# Shaping a minibinder against a PAS domain surface

A surface that mixes greasy and charged groups poses two problems at once: a binder must cover the nonpolar side chains closely while leaving the polar ones with partners or access to water. The target here, a PAS domain-containing protein from Caulobacteraceae, presented such a surface across a helix, several strands and nearby loops. All structures and binding changes described below were predicted by computation, and none was observed experimentally.

Target sequence: MLDYLARQYADSDTAVVITDVDFSATGPKILFSNAAAERMTGYAPSEMIGRTPRMLQGAGTTLAARKALARAIRRDDRSTVVIRNYRKNGEPYDCAISVQILRDAAGAPTLALAFEQERPIRAGRRRTFGD

Starting minibinder: SKKKKKHKKLLKKMLKILEEAEKLMKSRGGRLSNLTRHEYNVEIFQVLAIMAEEGFISEEEAEKMFAEAFDAFRNEKKLRKFIKEVKKMYKEVS

Structure prediction before any mutation:
């Protein structure tokens, strides 16, 4: 399952990050990130795998944006959330994130798939992707 | 049989997803936005993964079909071809 997604998204123009579904305080853990995600974040897959996506957040990441992302994931509503992230070199960028939860035949969550797009940094009000 | 009914139900679900995507693509000038295309990719992957888990198709066949679907959502002609293939599969299960 994960291997098939990894093969198809490896060279996609869209940044993809895949995690487990342990949304406790210590998770979720990154299982896969592609070349587009490396170009966007500055982190190689080996630097991201085993860590949480929170590794990309920083001082400018608002509590409201973090809560909106958590809410979108909990509801599995596929809404896009814009969140301030930071590249490995410390440069801020705004990231539009849409998360989809994969489920097994019994309906149990198995993986979380994040599609990420960089947005120009804007003064003032934040926008969601796909409004 | 009970297995055949479940198999046909999953194929019907795949067809519903594909036909909805085709209608949307036609209404949008033959293209889907990147996010919309990825949403359909994941929905198809989900159905294929369940079909493989249930033993209705092999894991190799599931991966091949996912790769075809992944490409098909970029091109209306390819999407129509993939829909025909899934319809053929549906008929063969009966």
């Amino acid at each position: 399952m994960l291997d098939y997604l990894a093969r198809q998204y490896a060279d996609s123009d869209t940044a993809v990050v895949i995690t487990d579904v342990d949304f406790s305080a210590t998770g979720p853990k990154i299982l896969f990130s592609n070349a587009a995600a490396e170009r966007m974040t500055g982190y190689a897959p080996s630097e991201m795998i085993g860590r949480t996506p929170r590794m990309l957040q920083g001082a400018g990441t608002t509590l409201a944006a973090r809560k909106a992302l958590a809410r979108a994931i909990r509801r599995d509503d596929r809404s896009t959330v814009v969140i301030r992230n930071y590249r490995k070199n410390g440069e801020p960028y705004d990231c539009a994130i849409s998360v989809q939860i994969l489920r097994d035949a019994a309906g149990a969550p198995t993986l979380a798939l994040a599609f990420e797009q960089e947005r120009p940094i804007r003064a003032g009000r934040r926008r969601t992707f796909g409004d | 049989s009970k297995k055949k009914k479940k198999h046909k139900k999953l194929l019907k679900k795949m067809l519903k997803i594909l036909e909805e995507a085709e209608k949307l693509m036609k209404s949008r000038g033959g293209r889907l936005s990147n996010l919309t295309r990825h949403e359909y990719n994941v929905e198809i992957f989900q159905v294929l993964a369940i079909m493989a888990e249930e033993g209705f198709i092999s894991e190799e066949e599931a991966e091949k079909m996912f790769a075809e679907a992944f490409d098909a959502f970029r091109n209306e002609k390819k999407l129509r071809k993939f829909i025909k293939e899934v319809k053929k599969m549906y008929k063969e299960v009966s």

The 94-residue binder began with its second helix lying across the site and its third against the target's N-terminal helix. Each round mutated the working design, the best so far, and was judged against it.

## Round 1: tyrosine in place of Phe45, lysine in place of Glu63

The model said these mutations weakened the interface. Phe45, on the binder's second helix, had nestled among the target's Met1, Tyr4, Leu5 and Leu102, and tyrosine lost the contact with Tyr4. On the third helix, lysine gave up Glu63's salt bridge to the target's Arg7. Either loss may have mattered, and neither mutation was kept.

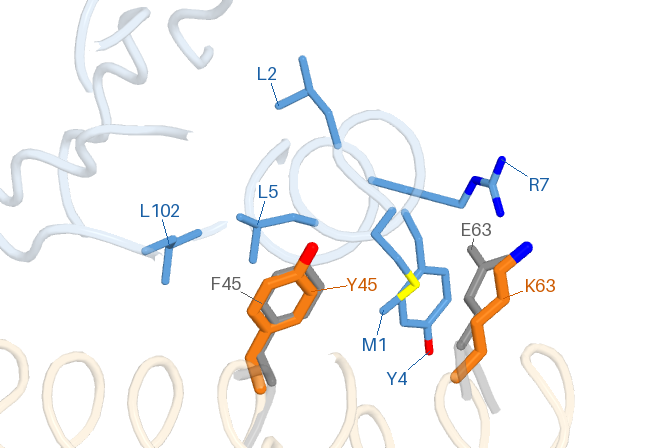
Tyrosine in place of Phe45 and lysine in place of Glu63 near target Tyr4, Arg7 and Leu102, with old side chains gray, new ones orange and target residues blue. Each close-up shows one of several predicted models, with close polar atoms joined by dashes; the text counts only contacts that most of the models share.

## Round 2: glutamate in place of Gln46, proline in place of Glu53

When this pair was introduced, the predicted verdict was severe impairment, and it was discarded. Glutamate preserved Gln46's contacts with the target's Leu102 and Arg103, but proline lost Glu53's hydrogen bond to the backbone of target Ala105. Lacking an amide hydrogen, proline may also have distorted the second helix.

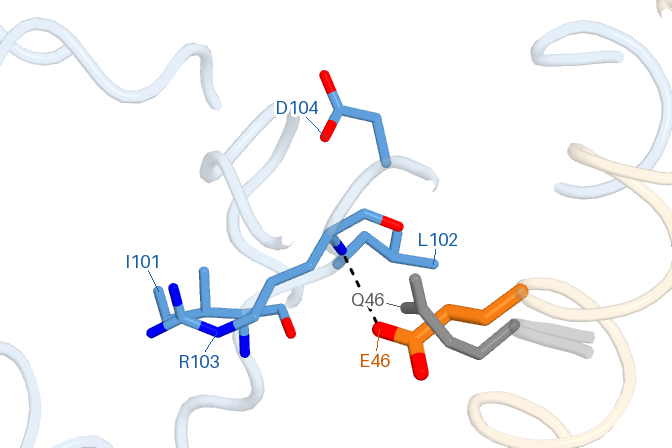
Glutamate in place of Gln46, beside target Leu102 and Arg103.

## Round 3: isoleucine in place of Glu59, leucine in place of Phe66

These third-helix mutations were expected to weaken the complex and were dropped. Isoleucine lost Glu59's hydrogen bonding to the target's Tyr4. Leucine touched Tyr4, whereas Phe66 had covered target Leu5 and Gln8, suggesting that the smaller side chain fitted this helix less well.

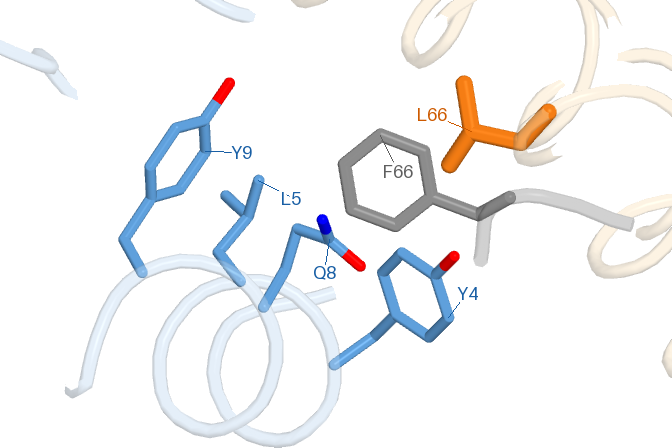
Leucine in place of Phe66, near target Tyr4, Leu5 and Gln8.

## Round 4: leucine in place of Val42

As for this single mutation, the binder ended up with worse predicted binding, so valine stayed. Val42 had rested on the target's strands at Gln100, Leu102 and Phe115, and leucine exchanged Leu102 for Leu113. The longer side chain probably suited that space less well.

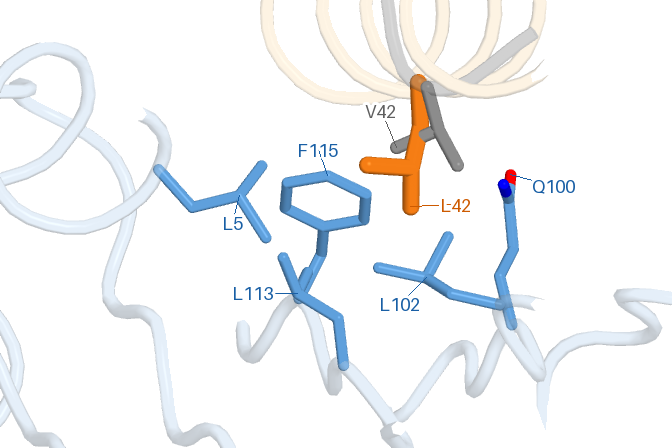
Leucine in place of Val42, among target Gln100, Leu102, Leu113 and Phe115.

## Round 5: leucine in place of Phe45, phenylalanine in place of Glu53

The model indicated a weaker interface, and the pair was rejected. Leucine reached the same target residues as Phe45, though with less surface to offer. Phenylalanine removed the acid near the target's Asp104 but also the hydrogen bond to its Ala105 backbone. Any relief of repulsion apparently failed to cover the losses.

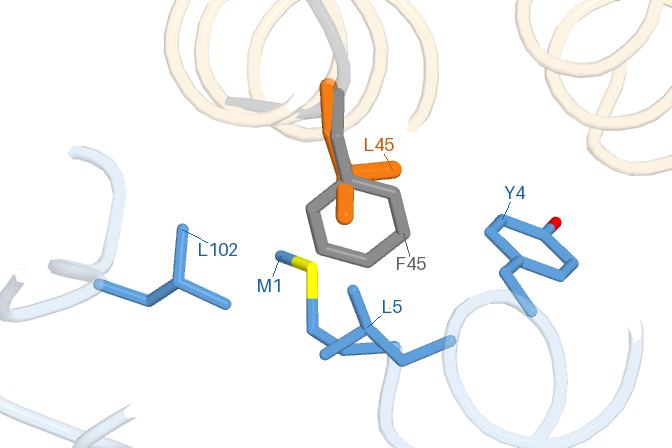
Leucine in place of Phe45, among target Met1, Tyr4, Leu5 and Leu102.

## Round 6: glutamate in place of His38

With glutamate introduced, the computed verdict was improvement, and this became the working design. Like histidine, it hydrogen-bonded to the target's Tyr9 and Thr14 and lay against Phe115, so its contacts alone did not explain the gain. A carboxylate may accept hydrogen bonds from those hydroxyls more strongly. Nearby, the binder's Glu39 gained a hydrogen bond to target Ser98.

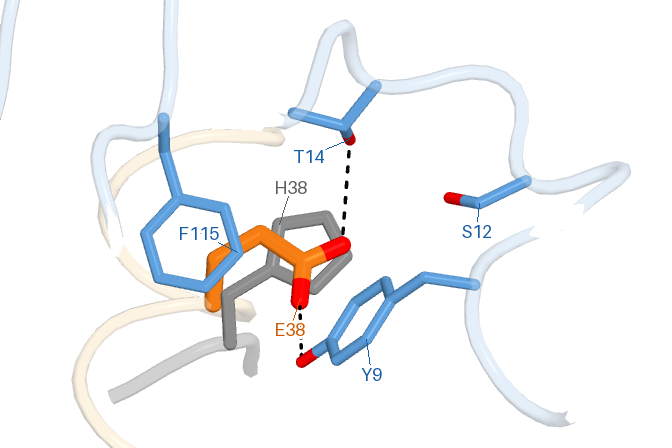
Glutamate in place of His38, beside target Tyr9, Thr14 and Phe115.

## Round 7: lysine in place of Asn34

This mutation was expected to leave the complex about as stable as before and was not adopted. Asn34 had only grazed the target, whereas lysine hydrogen-bonded to the backbone of its Asp13 and touched Thr14. Contacts at this edge of the site seemed to be worth little.

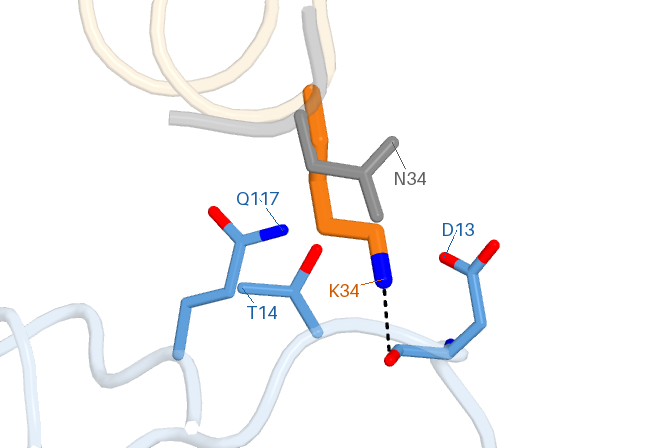
Lysine in place of Asn34, near target Asp13, Thr14 and Gln117.

## Round 8: methionine in place of Phe45, aspartate in place of Glu54

As for this pair, the binder ended up far worse in the prediction, and it was abandoned. The model could not place it reliably, so no new contacts could be read. Glu54 had merely brushed the target's Ala105, which made the exchange of Phe45's rigid ring for a flexible chain the likelier, though unproven, cause.

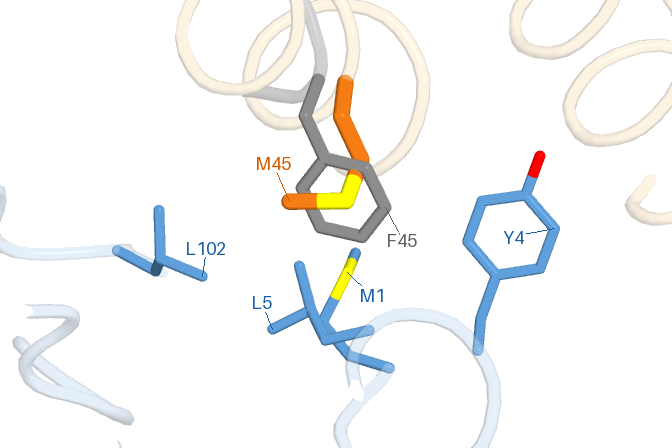
Methionine in place of Phe45, with target Met1, Tyr4, Leu5 and Leu102.

## Round 9: lysine in place of Leu24 and of Glu39

The model said these mutations strengthened the interface, and both entered the working design. Position 24, on the first helix, stayed clear of the target. Lys39 gave up the hydrogen bond to target Ser98 and only skimmed Arg78 and Gln100, while the binder's Arg37 gained a hydrogen bond to target Thr14. These shifts offered no clear explanation.

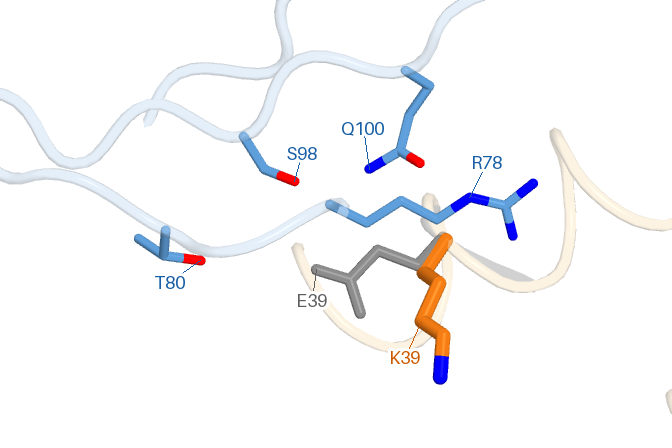
Lysine in place of Glu39, near target Arg78, Ser98 and Gln100.

## Round 10: arginine in place of Glu38, glutamine in place of Glu43

Once these were introduced, the predicted verdict was a large impairment, and neither was retained. Arginine still touched the target's Phe115 but lost the hydrogen bonds to Tyr9 and Thr14, plausibly because its long side chain cannot accept them. Glutamine also gave up Glu43's salt bridge to target Arg78.

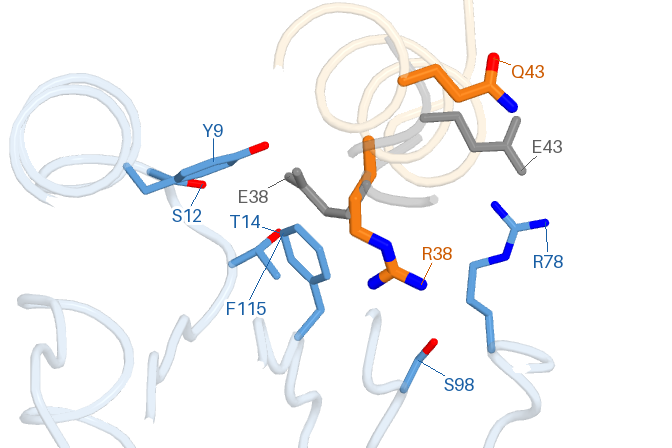
Arginine in place of Glu38 and glutamine in place of Glu43, with target Tyr9, Thr14, Arg78 and Phe115.

## Round 11: glutamine in place of Glu38, asparagine in place of Gln46

This pair was expected to weaken the complex and was set aside. Gln38 kept glutamate's target partners, although a neutral amide may hold them less firmly. Asn46 kept the hydrogen bond to the target's Arg103 backbone but lay less closely against that residue. The binder's Arg37 also lost its bonds to target Asp13 and Thr14.

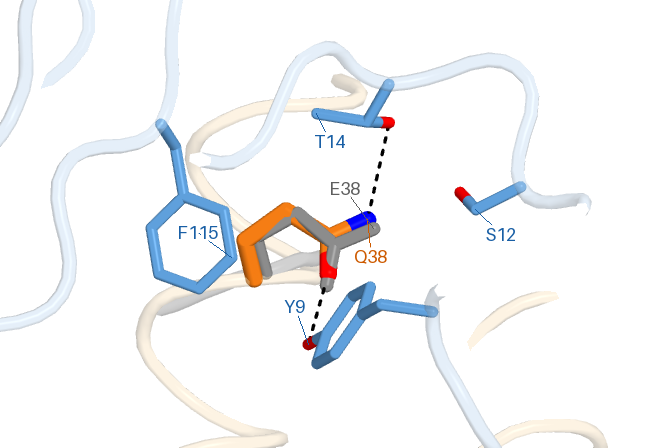
Glutamine in place of Glu38, beside target Tyr9, Thr14 and Phe115.

## Round 12: phenylalanine in place of Glu63, tyrosine in place of Phe66

As for these third-helix mutations, modelled binding ended up much worse, and both were discarded. Position 63 still touched the target's Tyr4, but its backbone hydrogen bond to that residue disappeared. Tyr66 gained a hydrogen bond to target Tyr9 while losing contact with Tyr4. The added bulk may have disturbed the fit between the helices.

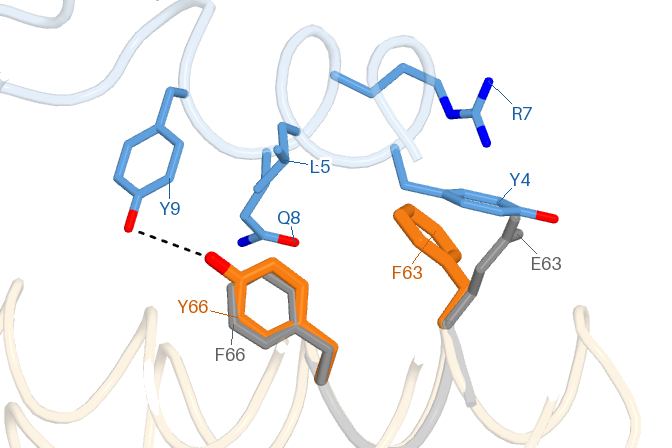
Phenylalanine in place of Glu63 and tyrosine in place of Phe66, near target Tyr4, Gln8 and Tyr9.

## Round 13: arginine in place of Glu43, asparagine in place of Gln46

The model reported a stronger interface, and both mutations joined the working design. Arg43 replaced a salt bridge to the target's Arg78 with a like-charge approach, hardly an obvious benefit, while Asn46 retained the backbone hydrogen bond to target Arg103. Elsewhere, binder Arg28, Leu35 and Lys39 gained contacts with target Asp131, Ala96 and Thr80, respectively. The advantage may have come from this wider adjustment.

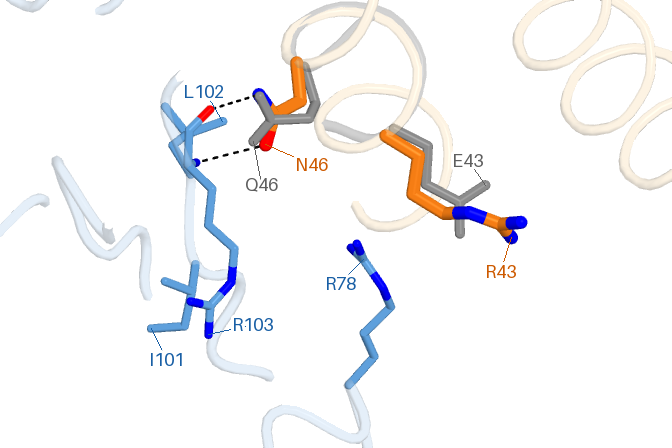
Arginine in place of Glu43 and asparagine in place of Gln46, near target Arg78, Leu102 and Arg103.

## Round 14: lysine in place of Asn34, isoleucine in place of Phe45

With this pair introduced, the computed verdict was impairment, and it was rejected. Lys34 formed a salt bridge to the target's Asp13 as the binder's Arg37 lost its own. Ile45 touched target Leu5 and Gln8 but left Met1, Tyr4 and Leu102. Since Lys34 alone had been neutral earlier, isoleucine was the likelier cause.

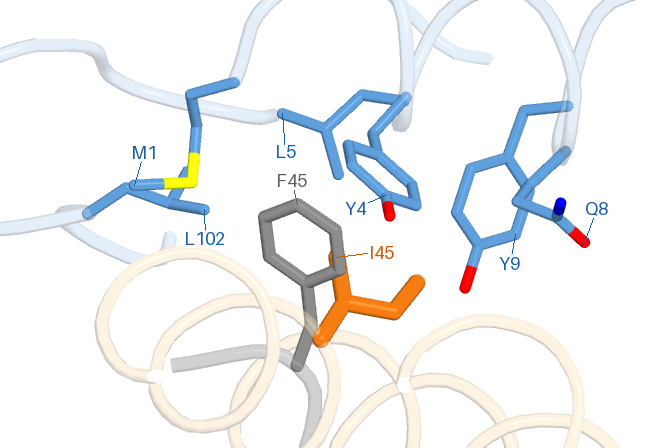
Isoleucine in place of Phe45, near target Met1, Tyr4, Leu5, Gln8 and Leu102.

## Round 15: leucine in place of Thr36, isoleucine in place of Phe45

These mutations were expected to weaken the complex greatly and were dropped. Leucine could not reproduce Thr36's hydrogen bond to the target's Asp131. Isoleucine again fell short of target Met1 and Leu102, suggesting that it could not span the patch that phenylalanine covered.

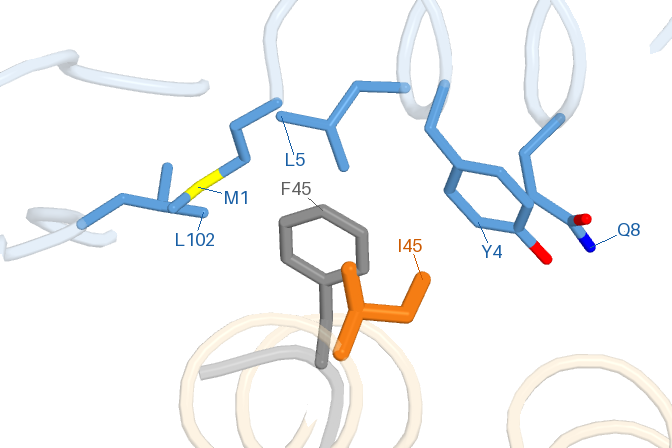
Isoleucine in place of Phe45, with target Met1, Tyr4, Leu5 and Leu102.

## Round 16: lysine in place of Phe66, histidine in place of Asp71

As for this pair, the binder ended up with far poorer predicted binding, and neither change was kept. Phe66 had leaned against the target's Tyr4 and Gln8, whereas lysine made no lasting contact. Position 71 engaged the target in neither form, so the missing ring probably mattered more.

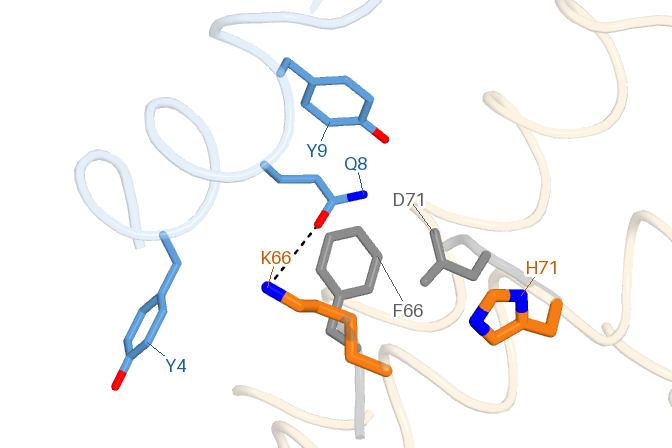
Lysine in place of Phe66 and histidine in place of Asp71, with target Tyr4, Gln8 and Tyr9.

## Round 17: histidine in place of Arg28, glutamine in place of Arg43

The model said these mutations left the interface about as strong, and the working design stood. Histidine lost Arg28's hold on the target's Asp131, while glutamine stayed against target Arg78 without the charge repulsion. Either both changes mattered little or their effects cancelled.

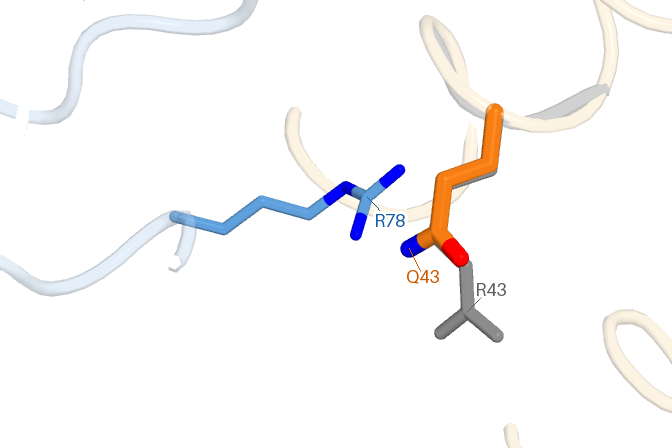
Glutamine in place of Arg43, beside target Arg78.

## The resulting design

The best design overall came from round 13 and carried Lys24, Glu38, Lys39, Arg43 and Asn46. It was predicted to bind far better than the starting binder, with a confidently modelled interface.

Final sequence: SKKKKKHKKLLKKMLKILEEAEKKMKSRGGRLSNLTREKYNVRIFNVLAIMAEEGFISEEEAEKMFAEAFDAFRNEKKLRKFIKEVKKMYKEVS

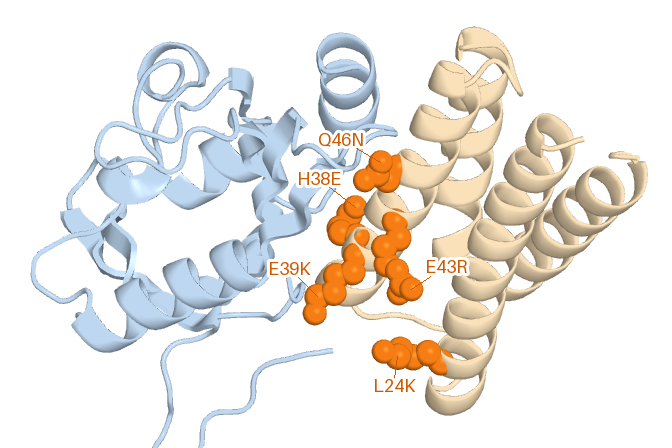
The final complex, with the target pale blue, the binder pale orange and side chains that differ from the start as orange spheres.

## What this target wants from a binder

The predictions favored a nonpolar center: compact valine at binder position 42 against the target's Leu102 and Phe115, and phenylalanines at 45 and 66 against its N-terminal helix. Every variant replacing either ring fared worse, although each carried a second mutation. Binder Leu35 and Phe70 extended this surface but were not varied.

At position 38, the predictions favored glutamate as a hydrogen-bond acceptor for the target's Tyr9 and Thr14. The best design also used Arg37 to pair with target Asp13, Thr36 and Lys39 to reach Asp131, and Asn46 and Glu53 to bind the backbone at Arg103 and Ala105. A salt bridge from position 43 to target Arg78 appeared dispensable, and lysine at 34 added little.

The changes to avoid, on these predictions, were leucine at 42 and loss of either phenylalanine, along with arginine at 38, proline at 53 and leucine at 36, although those three were tested only in pairs. Added contacts were a poor guide on their own, and the model generally preferred designs that preserved the nonpolar fit and its surrounding hydrogen bonds.